# An antibody Fv against sirohydrochlorin cobaltochelatase

The target was sirohydrochlorin cobaltochelatase from Pseudomonadota: MSGVDGLRSLLILAHGSRREASNDEVRGLATAVAARMDGRYDRVGCAFLELAEPDIAAAIEREIEVGCDEIVCLPYFLSAGRHVAEDIPAIIEAARERHPGVRVSLERYLGAQNRLAALIADVVP

The starting binder comprised heavy and light variable domains: VH: QVQLVQSGAEVKKPGASVKVSCKASGYTFDGRPFHWVRQAPGQGLEWMGRIAPEIGEVKYAPRLQDRVTMTRDTSTSTVYMELSSLRSEDTAVYYCARNQRGGGGMAYWGQGTTVTVSS VL: DVVMTQSPLSLPVTLGQPASISCKSSQSLVYSDGSNGLNWFQQRPGQSPRRLIYEASNRDSGVPDRFSGSGSGTDFTLKISRVEAEDVGVYYCMQSLQRPPTFGQGTRLEIK

In silico complex, binder last:
Amino acid sequence: MSGVDGLRSLLILAHGSRREASNDEVRGLATAVAARMDGRYDRVGCAFLELAEPDIAAAIEREIEVGCDEIVCLPYFLSAGRHVAEDIPAIIEAARERHPGVRVSLERYLGAQNRLAALIADVVP
Amino acid sequence: QVQLVQSGAEVKKPGASVKVSCKASGYTFDGRPFHWVRQAPGQGLEWMGRIAPEIGEVKYAPRLQDRVTMTRDTSTSTVYMELSSLRSEDTAVYYCARNQRGGGGMAYWGQGTTVTVSS
Amino acid sequence: DVVMTQSPLSLPVTLGQPASISCKSSQSLVYSDGSNGLNWFQQRPGQSPRRLIYEASNRDSGVPDRFSGSGSGTDFTLKISRVEAEDVGVYYCMQSLQRPPTFGQGTRLEIK
């Protein structure tokens, strides 16, 4: 039911890890999320702040290049450290300045979502 | 200046197919989607679908998804809309429209292509 | 689908007088950044549509400043401060927030 006249992208933003299996878990999550969107997003991917590709700025540029007019960014972080409070917002703001006609939005980080408590309650005995 | 030039009018019989072209000029493909919108005589505007020409990705209106196909040729900056199993209610003017980078949707429109379906 | 309802559907106006067209949506059209996915188009007789306004209030290049858009959420208005003969035609609103994009029924503006 969602839609805009342009392409809409979701980027899951992770820290990145020297352990590539960890990065592959995030990539797998993006694929699983894509399967659940029922056409709400044309593209679902991930990007990394450090240590893995694509980095966040590069991922945003790629989404714009392929035709996205709306990019929704979700920080895949459980708590608000400097990366969530400062680094990621700065990257998003820089992207907005470079591309004023593209809607780049930053959602609250995963740990701040209202539904997280319910999820924890559901997955523990 | 972006210009969208569409192919000429078509007269078709029920059950046939029609393929309308829309050629963009004045700018290279920049990934912005092209939309197809149709207008039956005396009626309003109906969105049919869109194509992202850089990657070829399409989304169709659910009412039409079984009959419509959108494609592109990046070497000629042209997008196409094909509608099959034509019925008399498909008689309409078919427009292509393109999004503007930085300025929202359906900023540029082609001149329209009249498709008449009659026995 | 988001239903877009225009009023009036027919709008006779005296040259030089103002005109106002209402567009209401069945759902909020507000993006997360506060902007609205609402557009206005003009279709002159025998011509293709031309976009006048995007994001509720932004006038496209080359659109006379007598045209203005306003509103937010579910209620939107297109105003023409002084109608000229060239303004004859059908005006459509369109929402672009949700798929599929949907149009209002159109408002036919005529000179009386």

Residues are numbered sequentially along each chain. All structures and binding effects here were predicted, and none was measured.

The site joined the target's N-terminal segment to D42 and the end of a helix at I64 to V66. Heavy N99 and G105 hydrogen-bonded to target D5, while heavy R50 and light R99 formed salt bridges with target D42. Heavy R32 paired with target D69, and heavy E54 and I55 rested on the helix.

## The light chain and the target's N-terminus

The first mutant combined light Y31Q, M94K and P101H. Y31 had grazed target R103, and the others had made no lasting contact. With these mutations, the complex was predicted to be about as stable as before, and the starting sequence remained the working design. Light K94 gained a salt bridge to target D5, while Q31 and H101 only brushed the N-terminal segment. The cost of stripping water from the charges may have offset the new pair.

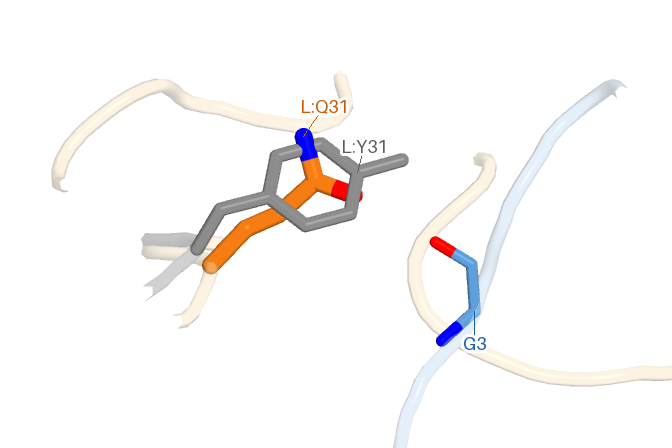
Light Y31Q near target G3, with the old binder laid onto the new pose (old side chain gray, new orange, target blue). Only one of the repeated predictions is pictured each time, with dashes for its possible hydrogen bonds; only those that persist from model to model count as bonds in the text.

The next mutations were light R99W and P101K, in CDR-L3. R99 had lain against target G3 and paired with D42, while P101 had no steady partner. Predicted binding worsened, and both were dropped. No reliable pose emerged to show whether bulk or relocated charge was responsible.

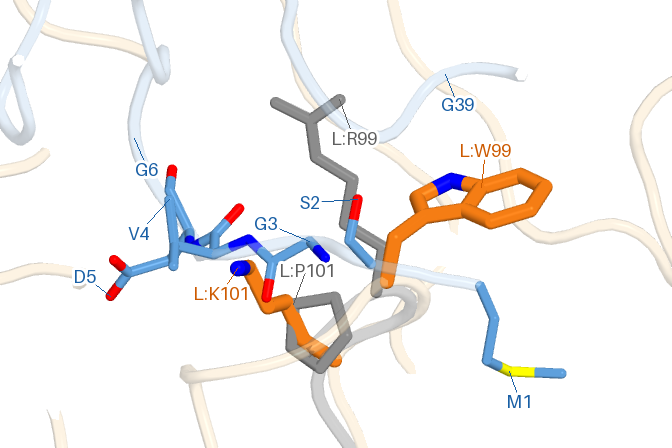
Light R99W and P101K laid onto the earlier pose, beside target M1 to G6 and G39.

Heavy I55V was assessed with light S96N and R99F. I55 had rested on target V66, S96 had skimmed G3 to D5, and R99 had bridged to D42. The mutant outperformed the working design in the prediction and replaced it. Heavy V55 kept the helix contact, light F99 grazed target V4, and light N96 packed against and hydrogen-bonded to target D5. The longer amide plausibly helped, though its contribution was not isolated.

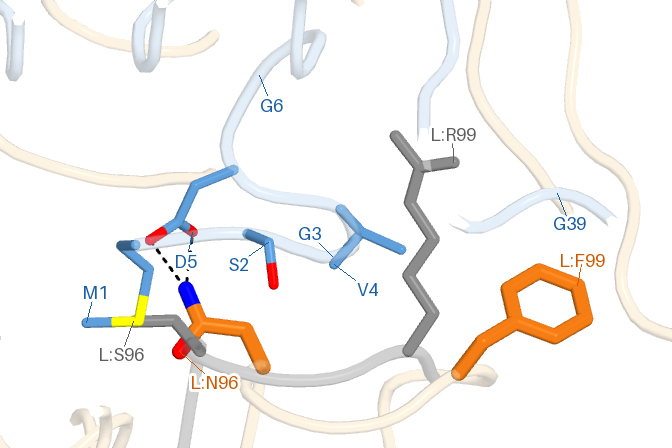
Light R99F and S96N beside target M1 to G6 and G39.

Heavy H35Y came with light L97Q and P101Q. H35 had brushed target V4, P101 now rested against it, and L97 had no steady contact. Predicted binding fell sharply, and the set was discarded. With no dependable pose, crowding by tyrosine or added polarity beside the valine remained conjectures.

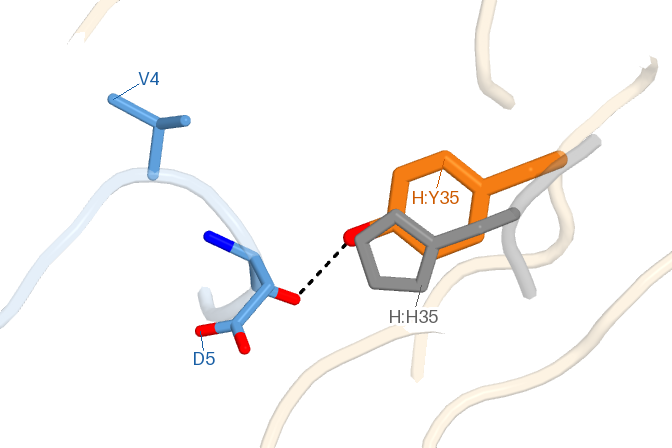
Heavy H35Y with target V4 and D5.

## The acidic residues around the site

Another mutant carried heavy R32K with light Y31R and N96S. R32 had paired with target D69 and hydrogen-bonded to the I64 and C68 backbone. Y31 had engaged target M1 and E70, and N96 had held D5. The modelled complex became less stable, so the mutations were not kept. Its geometry was uncertain, but the shorter serine and the loss of arginine's broad guanidinium group could both have cost hydrogen bonds.

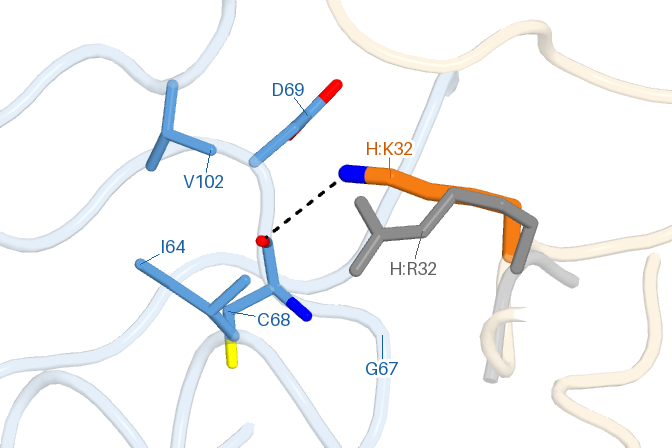
Heavy R32K among target I64, G67, C68, D69 and V102.

Heavy R50A alone removed the CDR-H2 side chain paired with target D42. The consequence was far worse predicted binding, and arginine stayed. The mutant could not be placed reliably, suggesting that this long, positive side chain anchored the Fv on an acidic surface.

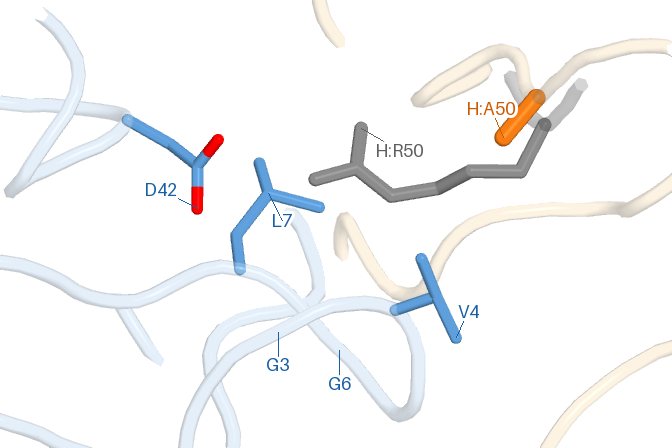
Heavy R50A laid onto the earlier pose, near target G3, V4, G6, L7 and D42.

Heavy R101L was assessed with light Y31K. R101 had grazed target H99, while Y31 had packed against target M1 and E70 and hydrogen-bonded to the latter. The pair was predicted to outperform the working design and was carried forward. Heavy L101 only skimmed target G101 and V102, and light K31 only skimmed target M1 and G3. These faint contacts did not explain the gain.

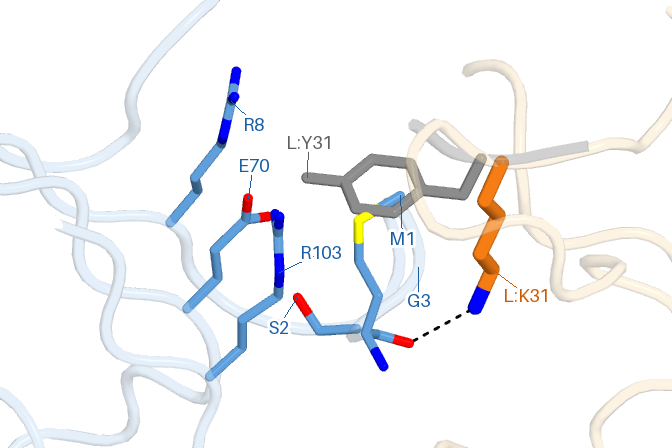
Light Y31K with target M1 to G3, R8, E70 and R103.

Heavy P33Y and G105N enlarged residues that had lightly touched target D5, with P33 also near G6, L7 and G67. Computed binding dropped steeply, and neither was retained. No trustworthy pose resulted; either side chain may have fitted poorly where the N-terminal segment ran close to the heavy chain.

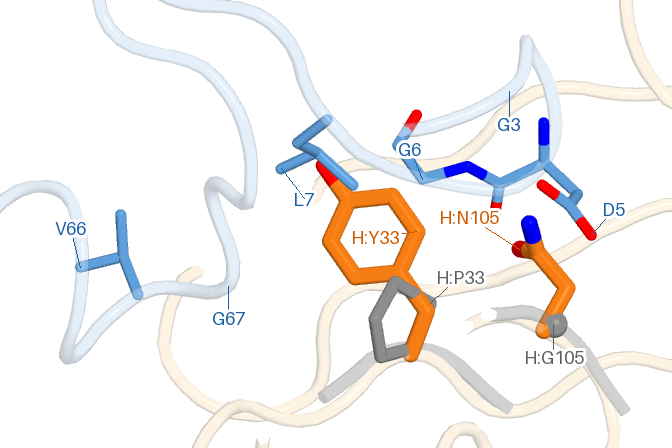
Heavy P33Y and G105N laid onto the earlier pose, near target D5 to L7, V66 and G67.

Heavy E57R reversed the charge of a glutamate lying against the similarly charged target D42. With arginine there, the complex was predicted to be far less stable, and E57 remained. No convincing pose was found. Target R43 adjoined D42, so the mutation may have exchanged one repulsion for another while adding bulk.

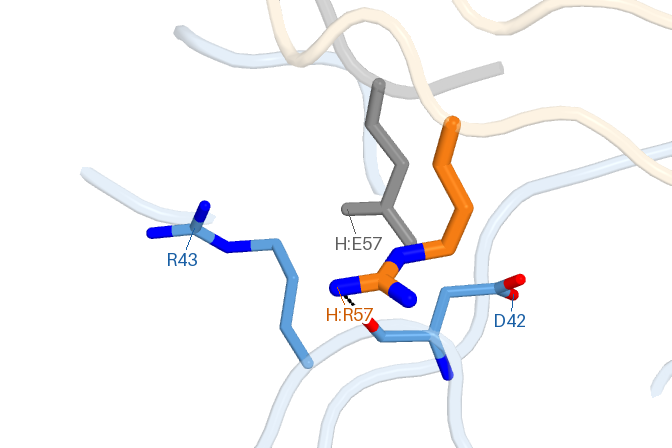
Heavy E57R beside target D42 and R43.

## CDR-L3 at target V4 and D5

Heavy L101D was combined with light N96V and L97D. L101 had brushed target G101 and V102, L97 had brushed V4, and N96 had hydrogen-bonded to D5 and the V4 backbone. Binding worsened in the model, and the working design stood. Light V96 preserved the backbone bond but could not hydrogen-bond to target D5, and the new aspartates made only glancing contact. Heavy R32 also lost its hold on target I64 and G67. These losses, perhaps with the added negative charge, apparently outweighed new hydrogen bonds elsewhere.

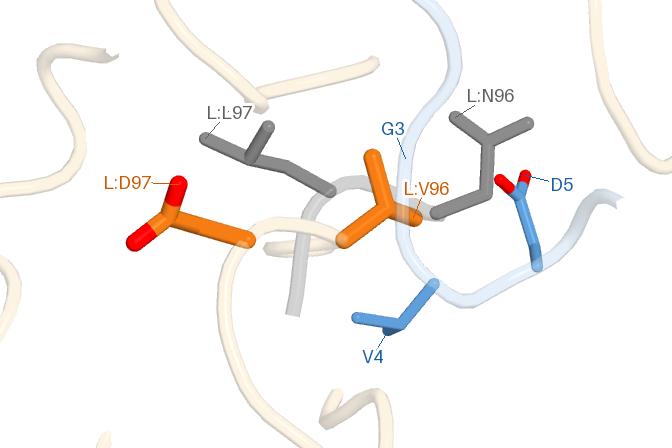
Light N96V and L97D with target G3, V4 and D5.

Heavy H35Y was next assessed with light E55M and N96W. H35 and N96 had both packed against and hydrogen-bonded to target D5, whereas E55 had no regular partner. The mutant fell far below the working design in predicted binding and was set aside. Its pose was unresolved, but large aromatic rings could have crowded the aspartate out.

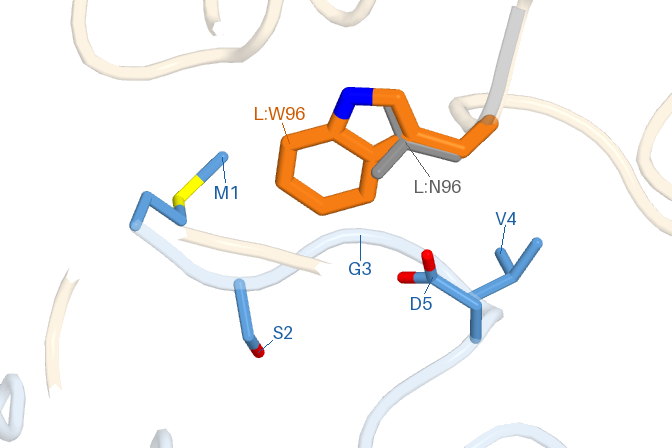
Light N96W laid onto the earlier pose, beside target M1 to D5.

## The helix end and the N-terminal loop

Heavy E54L replaced a glutamate that had rested on target V66, close to the negative charge of E65. Predicted binding rose, and the mutation was adopted. Leucine packed against target E65, probably relieving repulsion while offering a nonpolar surface to the helix.

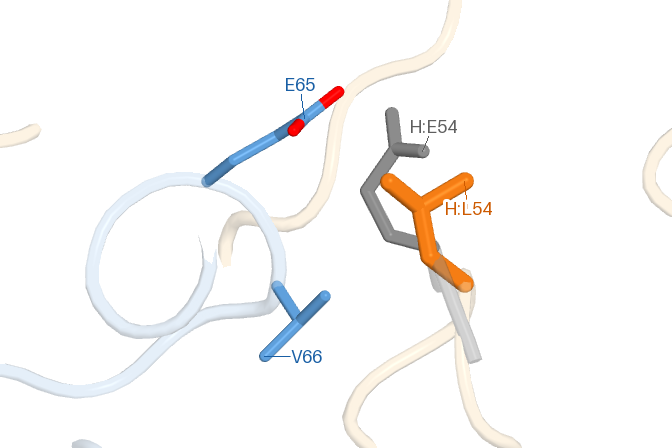
Heavy E54L against target E65 and V66.

Heavy G105P accompanied light G37M and P101L. The G105 backbone had hydrogen-bonded to target D5, P101 had packed against V4, and G37 had no steady contact. The complex was expected to be more stable, and this became the working design. Heavy P105 traded the backbone bond for packing against target D5, while light M37 and L101 grazed the N-terminal segment. Heavy R50 and N99 gained contacts with target D5, and light K31 paired with target E70, although light S32 lost a bond to target R103. A closer overall fit seemed likely, with no single mutation demonstrably responsible.

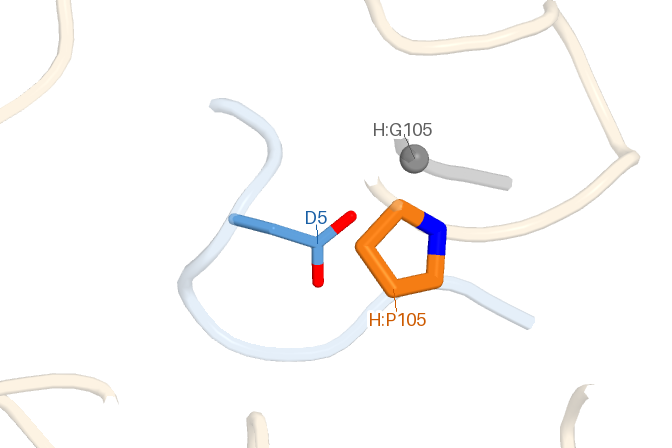
Heavy G105P beside target D5.

Heavy P33E and R50E were joined by light E55D. P33 had skimmed target D5 to L7 and G67; R50 had engaged D42, D5 and the V4 and G6 backbone; E55 had held M1. Predicted binding worsened greatly, and all were rejected. No reliable pose remained, consistent with repulsion between the new carboxylates and the target's aspartates.

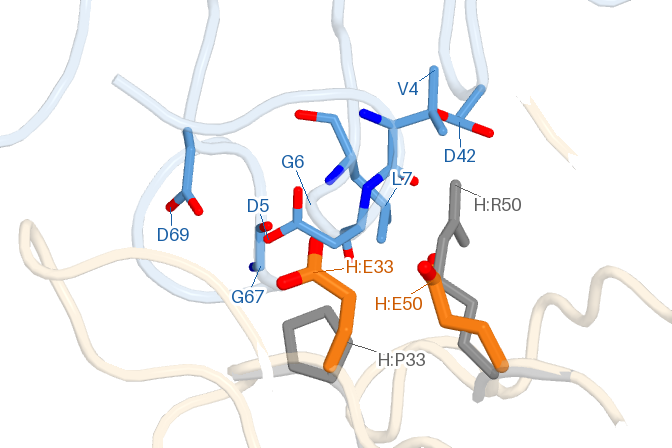
Heavy R50E and P33E laid onto the earlier pose, near target V4 to L7, D42, G67 and D69.

## CDR-H2 between strand and helix

Heavy F29S and E57I were assessed with light F99M. F29 had no persistent contact, E57 had sat near target D42, and F99 had rested on target V4. The mutant surpassed the working design in predicted binding and succeeded it. Heavy I57 packed against target D42 and R43, light M99 kept the V4 contact, and heavy S29 remained uninvolved. Heavy H35 and light L101 gained contacts with target D5. An uncharged residue plausibly suited the adjacent opposite charges, though E57I was not tested alone.

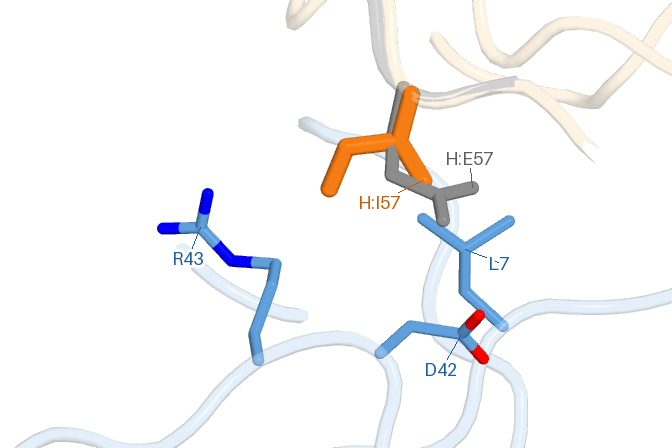
Heavy E57I with target L7, D42 and R43.

Heavy V55I and N99D came with light N96Q. V55 had touched target V66, and both asparagines had hydrogen-bonded to target D5. Computed binding went down sharply, leaving the working design unchanged. Heavy I55 also reached target R43 and light Q96 still bonded to D5, but heavy D99 now confronted that aspartate with a like charge. Heavy H35, R50 and I57 lost contacts too. Repulsion in place of hydrogen bonding was the likeliest cause.

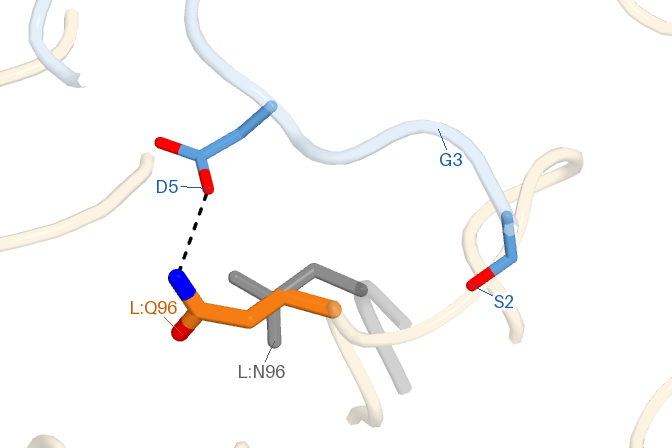
Light N96Q with target S2, G3 and D5.

Heavy L54F changed the leucine lying against target E65 and V66. With phenylalanine, the predicted complex was about as stable as before, so leucine stayed. The ring touched the same residues, suggesting that extra nonpolar bulk added little.

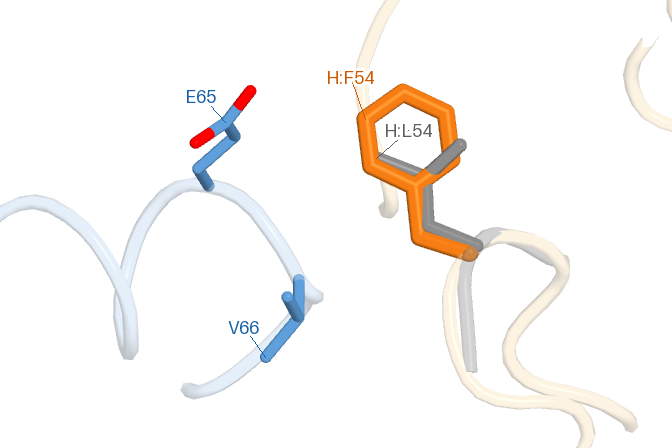
Heavy L54F against target E65 and V66.

## The interface as a whole

The best design carried heavy F29S, E54L, I55V, E57I, R101L and G105P, with light Y31K, G37M, S96N, R99M and P101L. It was predicted to bind far better than the start, through a confidently modelled interface.

Its sequence was: VH: QVQLVQSGAEVKKPGASVKVSCKASGYTSDGRPFHWVRQAPGQGLEWMGRIAPLVGIVKYAPRLQDRVTMTRDTSTSTVYMELSSLRSEDTAVYYCARNQLGGGPMAYWGQGTTVTVSS VL: DVVMTQSPLSLPVTLGQPASISCKSSQSLVKSDGSNMLNWFQQRPGQSPRRLIYEASNRDSGVPDRFSGSGSGTDFTLKISRVEAEDVGVYYCMQNLQMPLTFGQGTRLEIK

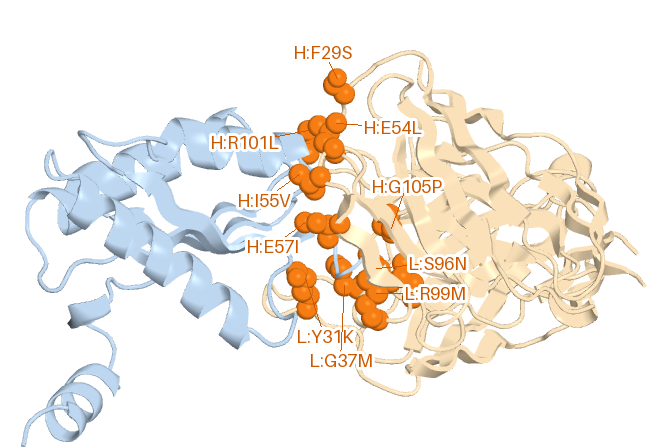
The final complex, with the target pale blue, the binder pale orange and side chains that differ from the start as orange spheres.

The predictions favored a close, polar fit around target D5: hydrogen bonds from heavy H35, heavy N99 and light N96, with nonpolar packing from heavy P105 and light L101. They favored arginine at heavy 50, linking target D42 to the N-terminal backbone. With less direct support, they favored heavy R32 at target D69, light K31 at E70, light E55 at M1 and light M99 at V4. Along CDR-H2, they preferred nonpolar side chains at heavy 54, 55 and 57 against target E65, V66, D42 and R43.

They disfavored removing heavy R50 or placing arginine at heavy 57. Judging from combined mutations, they also disfavored acidic or bulky aromatic side chains around target D5, and residues at light 96 unable to hydrogen-bond to it.